The target is an ATP-binding cassette domain-containing protein from bacteria.

Target sequence: MRRRAPGARNLQRGRRGARVPPAGGGTDGRTAMSVIGLEQGGSADALLSVQDLKVHFRVPLGGYPWSPKGTLRAVDGVSFDVKRGETVGLVGESGCGKSTLARALIGLVPMTAGSVSWRGETVAPNHLRGTAMRREVQMIFQDPLASLDPRMTIEHIVAEPLVAHQPGIGRAEVRRRVVAMLERVGLNAHHMLRYPHEFSGGQCQRVGIARALISEPKLVICDEPVSALDVSIQAQIVNLLRDLQRELSLSYLFVAHDLAVVKAISQRVLVMYLGRVMEFGTRQDVYRVPQHPYTRALLDAAPTPEPARERARRPMLLAGEMPSPLNPPSGCAFRTRCPVAVDACAQDVPRPEVRRGSAARVACIRAGAD

Starting minibinder sequence: MREIERLRRKYNRKFERLEPLYQRAFQGDPEALEEIQKAASRLTAEGYRELERLEARLRRRRR

The predicted pose of the binder on its target:
Amino acid sequence: MRRRAPGARNLQRGRRGARVPPAGGGTDGRTAMSVIGLEQGGSADALLSVQDLKVHFRVPLGGYPWSPKGTLRAVDGVSFDVKRGETVGLVGESGCGKSTLARALIGLVPMTAGSVSWRGETVAPNHLRGTAMRREVQMIFQDPLASLDPRMTIEHIVAEPLVAHQPGIGRAEVRRRVVAMLERVGLNAHHMLRYPHEFSGGQCQRVGIARALISEPKLVICDEPVSALDVSIQAQIVNLLRDLQRELSLSYLFVAHDLAVVKAISQRVLVMYLGRVMEFGTRQDVYRVPQHPYTRALLDAAPTPEPARERARRPMLLAGEMPSPLNPPSGCAFRTRCPVAVDACAQDVPRPEVRRGSAARVACIRAGAD
Amino acid sequence: MREIERLRRKYNRKFERLEPLYQRAFQGDPEALEEIQKAASRLTAEGYRELERLEARLRRRRR
Repeated sequence: MRRRAPGARNLQRGRRGARVPPAGGGTDGRTAMSVIGLEQGGSADALLSVQDLKVHFRVPLGGYPWSPKGTLRAVDGVSFDVKRGETVGLVGESGCGKSTLARALIGLVPMTAGSVSWRGETVAPNHLRGTAMRREVQMIFQDPLASLDPRMTIEHIVAEPLVAHQPGIGRAEVRRRVVAMLERVGLNAHHMLRYPHEFSGGQCQRVGIARALISEPKLVICDEPVSALDVSIQAQIVNLLRDLQRELSLSYLFVAHDLAVVKAISQRVLVMYLGRVMEFGTRQDVYRVPQHPYTRALLDAAPTPEPARERARRPMLLAGEMPSPLNPPSGCAFRTRCPVAVDACAQDVPRPEVRRGSAARVACIRAGAD
Repeated sequence: MREIERLRRKYNRKFERLEPLYQRAFQGDPEALEEIQKAASRLTAEGYRELERLEARLRRRRR
């Protein structure tokens, strides 16, 4: 009933209304595979679709620049989609490739392999200039002061993307849209002639949000947008982002390592480990019935947040030695730390697939095989 | 086109220099990890702003 993956559900309501019994060749499933074959338009509903995306770096293996180079696989075959009006949360341990994925999607670092589709149309992510994706995707950063030019007033900072996208826009219209956006993010527009240093960290983040939204994007990539803020301010910013999502029909790709923050804002959650997808499904499936041993370990290792700063700074830690990203384990990358690993886990890289027990896509050959 | 490729190579080299530091911190130095994450975030924000400004200049020249 619920959690039929979008690809598992028929999109043609007219056919559902006129019930056609399965031909005599079927149980009610001529196998579920035949019914799922009606998924041939599924990507048309996705705002962003990412297929087998890779971002690799060439790094010296020794301490010298002339040392032989190895391949650091920061992102190594990630596939997912983002739907209109949806927040997809990206989670994983530090260094798992979340931010590198974000940088590739905004065109700042080159994609090594894979493909990207924007609103059903394949785009060249290494050549985004002039595309609809480039105009309709914006980014919110972890450190708002780094993204705000300190020599500019708040008005000019917020206006900059709008003027860049619409160079013929009149000054009065720019000001009206800046005032409206500042009020929408909960700032006093009378302070728009001030400079960034005259604002608190939370106010600067609201300015950064206003700057990102003024050009009317369809997708906003949020790269650790609350991790540098006090806990009470984090909740305010998360609530602001949720309100803006509803008001402006936005989609988010929300990168964070705090599982509580991701749970609060996300409809679907993508779990990454060593540059690969471990699990991708609804928030409910991922948090209530985690299928990948890595996902289970992350949720088990994430204690209830404490007010103490030392505990808030602590990364999510798992038992076992961390593999080298320069020489990741064969097959399932998590197998060297997995309490239920078997020899077969070392053979082939598991692909994220729907298995028994959850509608989530899970990259574990053990999932659902009780 | 060519200017955007130079900008991207500039930032790609900067991230290549940070990635080994990530690996050291990832393996056992959580305070270094936090500082490297902050540096990478600042670099990302600077690069994105520079990219936006470059694209705006190129758009104006074609007018």

All structures and binding outcomes here are computed predictions, not laboratory observations.

True or false: changing the binder's Arg8 to Tyr, Phe15 to Tyr, Glu19 to Ile and Ala45 to Gln would improve on the starting design? False: predicted binding is far weaker, so the start remains the running best. Originally, the first helix's Arg8 hydrogen-bonds to the target backbone, while Phe15 and Glu19 lie against target Phe57. Ala45, on the second helix, meets target Phe141. The variant cannot be placed reliably, and no single substitution can be blamed.

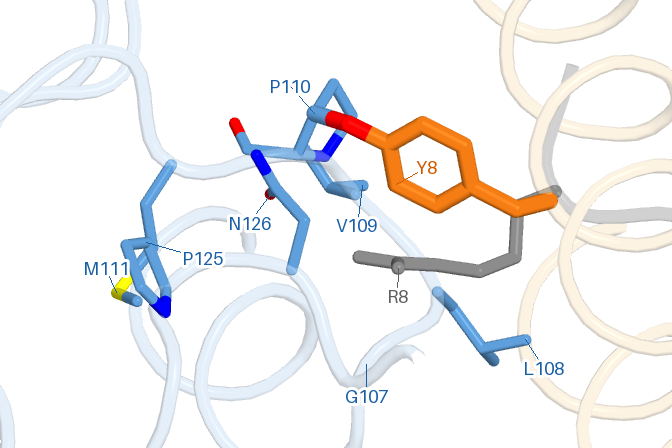
Binder Arg8 (gray) to Tyr (orange), with target residues including Gly107, Leu108 and Asn126 in blue. Each close-up shows one of several predicted models, with close polar atoms joined by dashes; the description keeps to bonds found in a majority of the models.

May I ask whether Ala40 to Leu is bad news for the binder? Yes, predicted binding weakens, and alanine stays. This second-helix residue only grazes target Arg103, and with leucine the binder's placement becomes uncertain. There may be too little room for a branched side chain.

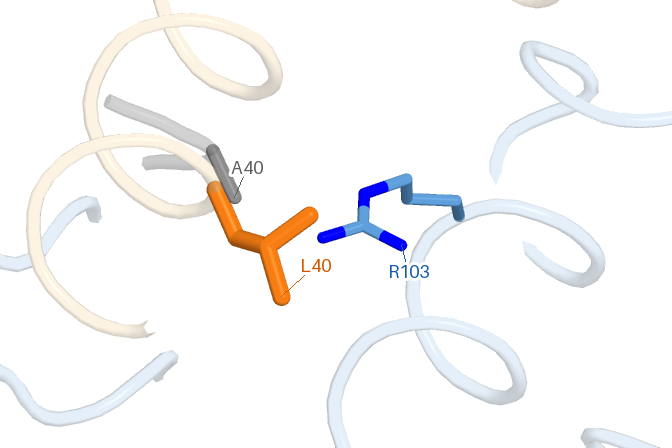
Binder Ala40 to Leu, beside target Arg103.

Would Glu16 to Phe help or hurt the interaction? It is predicted to hurt, and is dropped. Glu16, on the first helix, rests against target Phe57, and phenylalanine also reaches target Val59. However, binder Tyr11, Asn12 and Phe15 lose touch with target Leu108, Pro110 and Phe57, respectively. The added hydrophobic contact seems to come at its neighbours' expense.

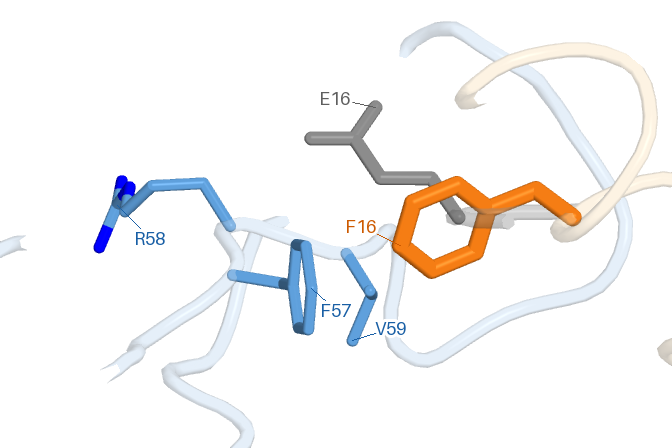
Binder Glu16 to Phe, with target Phe57, Arg58 and Val59.

Is a variant with Phe26 to His and Tyr48 to Met a stronger or weaker binder than the running best? Far weaker, by prediction, so it is set aside. Binder Phe26 touches target Ser94 and Met322. Binder Tyr48 sets its ring against target Ile106 and Phe141 and hydrogen-bonds to Arg134, Gln138 and the Val137 backbone. The variant finds no dependable position, perhaps because methionine lacks both ring and hydroxyl, though this step cannot separate the substitutions.

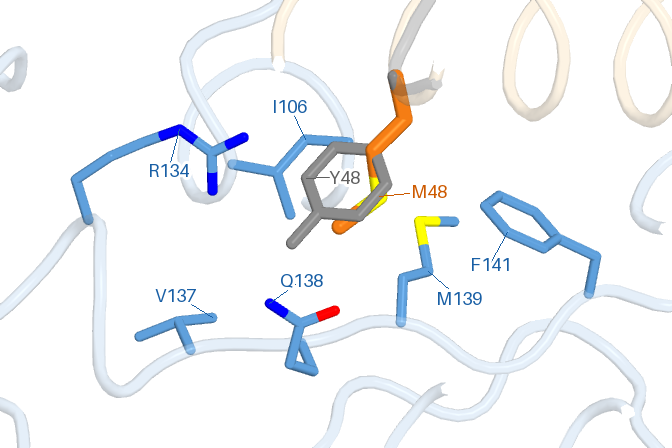
Binder Tyr48 to Met, among target Ile106, Arg134, Gln138 and Phe141.

True or false: Glu52 to Trp with Arg59 to Leu would outperform the running best? True, predicted binding improves, and both are carried forward. On the second helix, Glu52 forms a salt bridge with target Arg211, whereas tryptophan spreads across target Glu160, Pro161 and Arg211. Leu59 gives up arginine's hydrogen bond to the target's Ala164 backbone and only brushes that area. A broad ring plausibly suits this patch better than a charge, but either substitution could contribute.

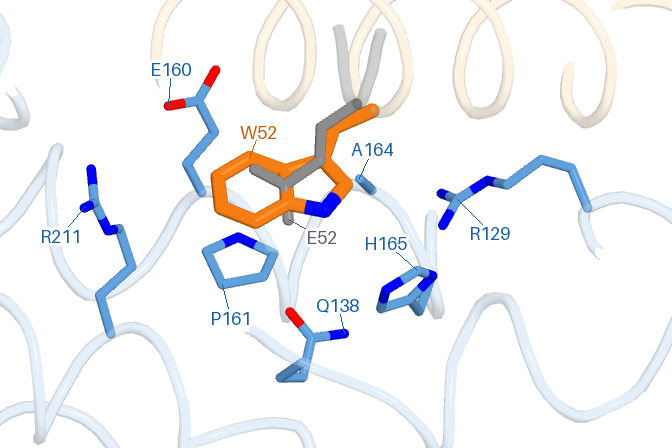
Binder Glu52 to Trp, with target Glu160, Pro161 and Arg211.

Might Glu16 to Ala, Glu19 to Arg, Phe26 to Leu and Gln27 to Leu be bad news for binding? Yes, the prediction is much worse, and none is kept. Along the binder's first helix, both glutamates lean on target Phe57, Phe26 meets target Ser94, and Gln27 skims target Glu321. With no trustworthy arrangement for the variant, the cause remains open.

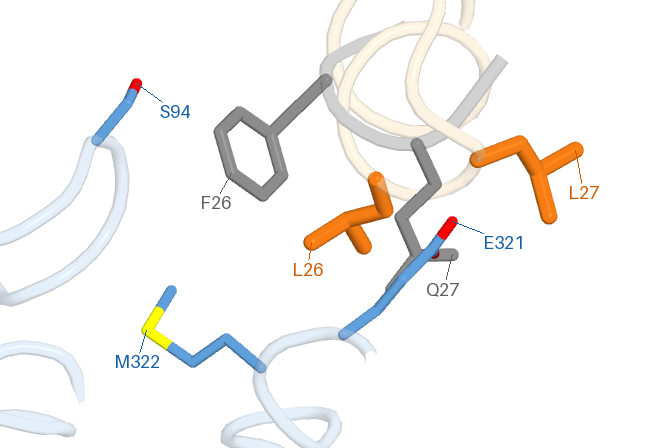
Binder Phe26 to Leu and Gln27 to Leu, near target Ser94, Glu321 and Met322.

Would Lys38 to Tyr help or hurt? It hurts modelled binding greatly, so lysine stays. This second-helix lysine has no lasting contact with the target, and tyrosine scarcely reaches target Asp143. The contacts do not explain so large a loss.

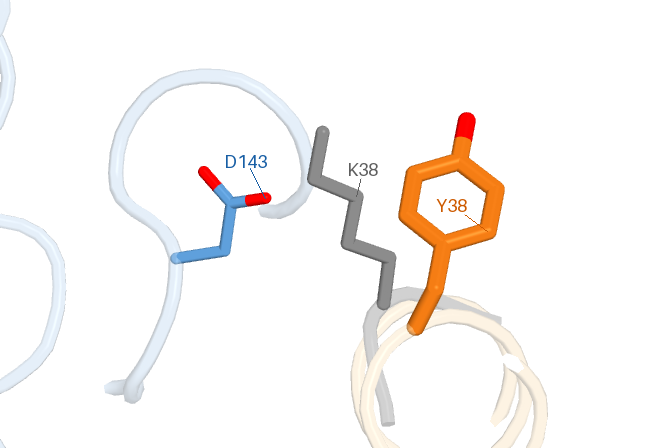
Binder Lys38 to Tyr, near target Asp143.

Does Phe26 to His alone make a stronger or weaker binder than the running best? Stronger, in the prediction, and it is kept. Where phenylalanine simply rests against target Ser94, histidine hydrogen-bonds to that residue's backbone, suggesting that a polar ring suits this target loop. This step also points to Tyr48 to Met as the likely problem in the earlier pairing, although the surrounding design has since changed.

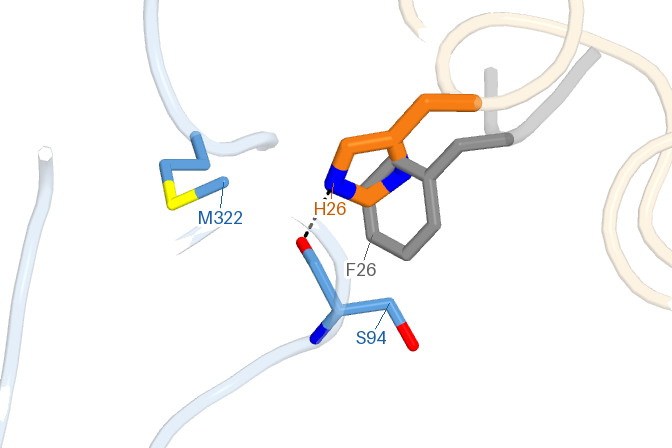
Binder Phe26 to His, with target Ser94 and Met322.

True or false: Arg60 to Leu would beat the running best? False, it is expected to bind far more weakly, and arginine remains. Near the end of the second helix, Arg60 makes only glancing contact with target Pro167. That does not account for the loss, and the variant's placement is too uncertain to interpret.

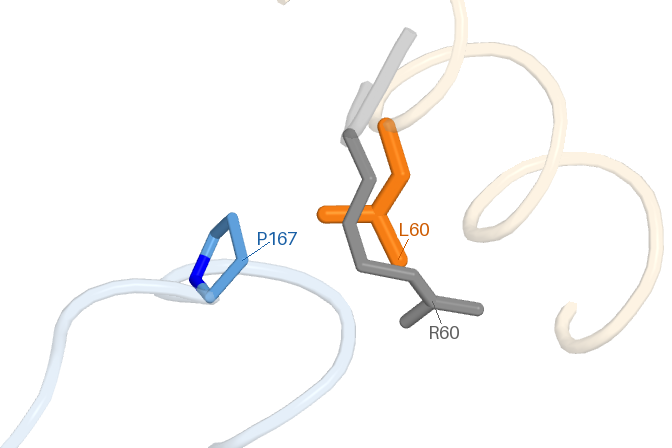
Binder Arg60 to Leu, beside target Pro167.

May I ask whether Asn12 to Leu with Glu19 to Asp is bad news? Yes, computed binding falls sharply, and both are discarded. Binder Asn12 touches target Phe57 and Pro110, while leucine keeps only Phe57. The shorter Asp19 loses glutamate's contacts with target Phe57 and Leu72. The binder also shifts, and its Phe15 leaves target Phe57 and Leu108, so the original pair may help seat the first helix.

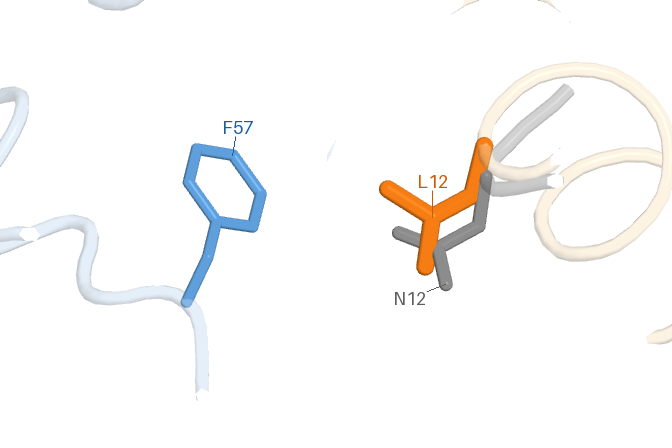
Binder Asn12 to Leu near target Phe57, with the old binder laid onto the new pose.

Would Leu51 to Gln with Glu55 to Asp help or hurt? The pair is predicted to hurt badly and is not adopted. On the second helix, Leu51 lies against target Leu108 and Arg129, while Glu55 forms a salt bridge with target Arg129 and touches Arg134. The variant has no reliable fit. A polar amide may be a poor partner for Leu108, but the shorter acid could also matter.

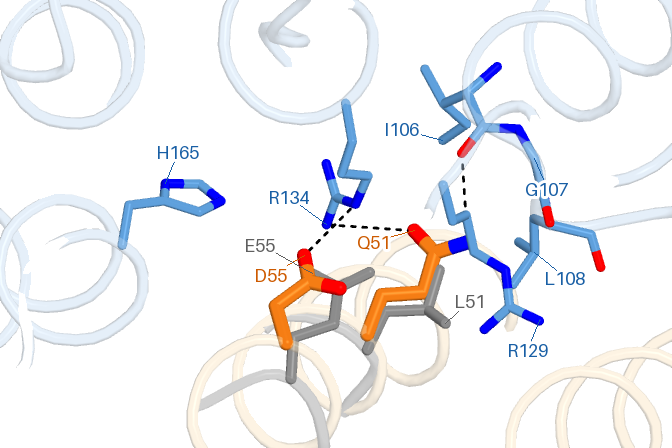
Binder Leu51 to Gln and Glu55 to Asp, with target Leu108, Arg129 and Arg134.

Is a variant with Leu51 to Arg and Glu55 to Asp stronger or weaker than the running best? Its predicted binding is far weaker, so the running best stands. The same contacts are at stake, and again no clear placement emerges. Arginine would bring positive charge near target Arg129 and Arg134, probably an unfavorable trade for leucine's hydrophobic contact.

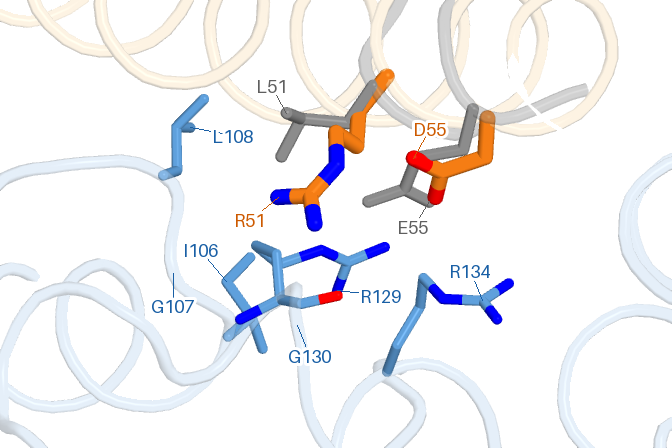
Binder Leu51 to Arg and Glu55 to Asp, laid onto the earlier pose near target Leu108, Arg129 and Arg134.

True or false: Arg2 to Asp, Ile4 to Tyr, Arg8 to Ser and Glu55 to Asp together would outperform the running best? True, predicted binding improves, and all four are carried forward. In the binder's opening loop, Asp2 lightly touches target His127 and Arg129, where arginine had no steady partner. Tyr4 keeps isoleucine's contact with Arg129, while Ser8 surrenders a hydrogen bond to the target's Asn126 backbone. Asp55 trades the salt bridge to target Arg129 for one to Arg134 and hydrogen-bonds to target His165.

Shedding positive charge near the target's arginines may help, though no substitution earns individual credit, and other contacts rearrange too. Since Asp55 is tolerated here, losing Leu51 looks the likelier cause of the preceding two setbacks.

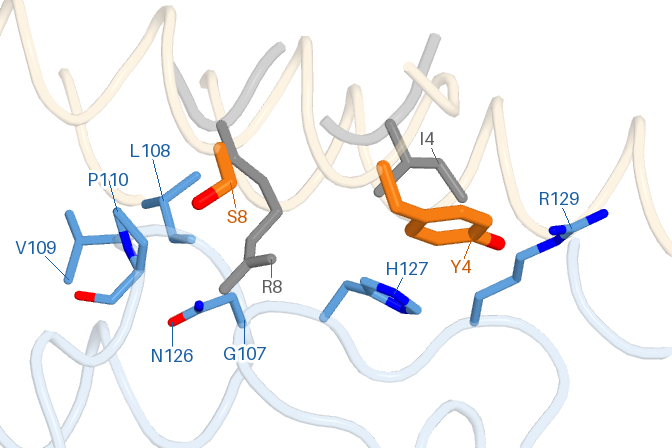
Binder Arg8 to Ser and Ile4 to Tyr, with target Leu108, Asn126 and Arg129.

Might Asn12 to Ser with Gln27 to Ala be bad news? Neither good nor bad: predicted binding is about the same, and the running best is retained. Ser12 keeps asparagine's contact with target Pro110 but loses Phe57, while Ala27, like glutamine, hardly reaches target Glu321. Binder Ser8 settles against target Val109, which may compensate.

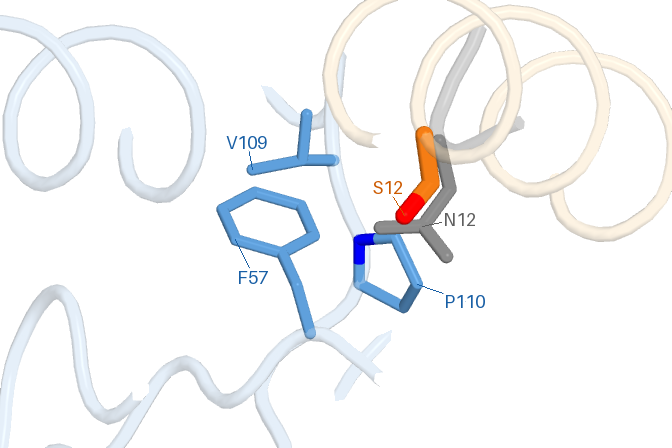
Binder Asn12 to Ser, with target Phe57, Val109 and Pro110.

Would Thr44 to Trp with Leu58 to Phe help or hurt? This step greatly hurts predicted binding, and neither is kept. On the second helix, Thr44 hydrogen-bonds to target Arg103 and nestles against Leu108, Met139 and Phe141. Tryptophan reaches target Ser99 but loses that bond and Leu108. Phe58 adds target Gly130 to leucine's contact with Arg129. Meanwhile, binder Asn12 and Phe15 lose contacts, suggesting that the extra bulk unsettles the first helix.

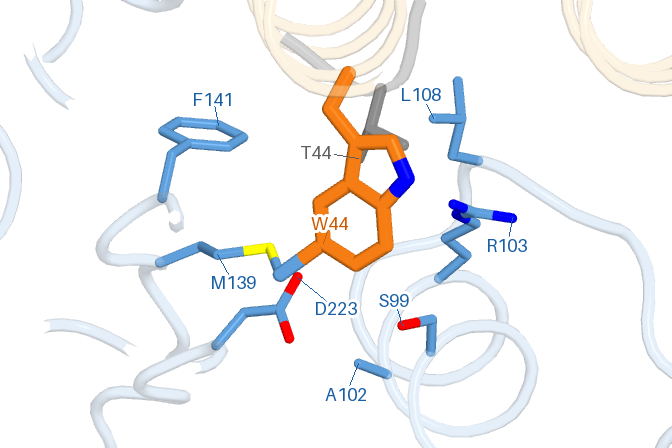
Binder Thr44 to Trp, among target Ser99, Arg103, Met139 and Phe141.

The best design overall carries Arg2 to Asp, Ile4 to Tyr, Arg8 to Ser, Phe26 to His, Glu52 to Trp, Glu55 to Asp and Arg59 to Leu. It is predicted to bind far better than the start, with a confidently modelled interface.

Final sequence: MDEYERLSRKYNRKFERLEPLYQRAHQGDPEALEEIQKAASRLTAEGYRELWRLDARLLRRRR

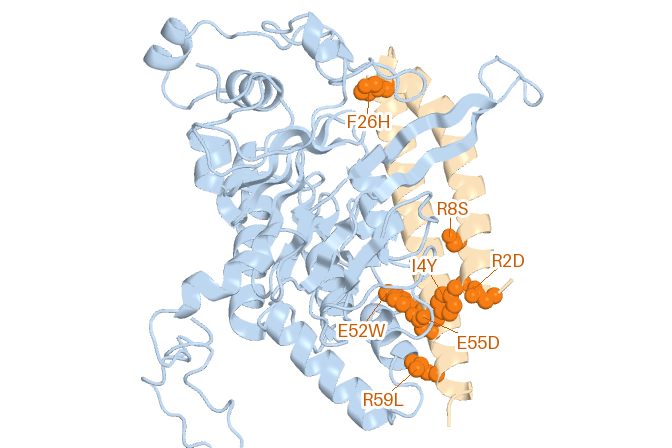
The final complex, with the target pale blue, the binder pale orange and side chains that differ from the start as orange spheres.

On the binder's first helix, the predictions favor a hydrophobic ring at position 15 against target Phe57, Leu108 and Val109, glutamates at 16 and 19 beside Phe57, and a polar ring at 26 near target Ser94. On the second, they favor a small hydrogen-bonding residue at 44 for target Arg103, tyrosine at 48 for target Gln138 and Phe141, and hydrophobic leucine at 51 for target Leu108. As parts of combined changes, they also favor a broad aromatic at 52 over target Pro161, a short acid at 55 by target Arg134 and His165, and less positive charge near the binder's amino terminus.

They argue against added bulk at binder positions 16 and 40, and probably against bulk at 44 or polar residues at 51. Binder Lys38 and Arg60 also deserve caution, since the substitutions tried there carry large predicted costs despite little contact with the target.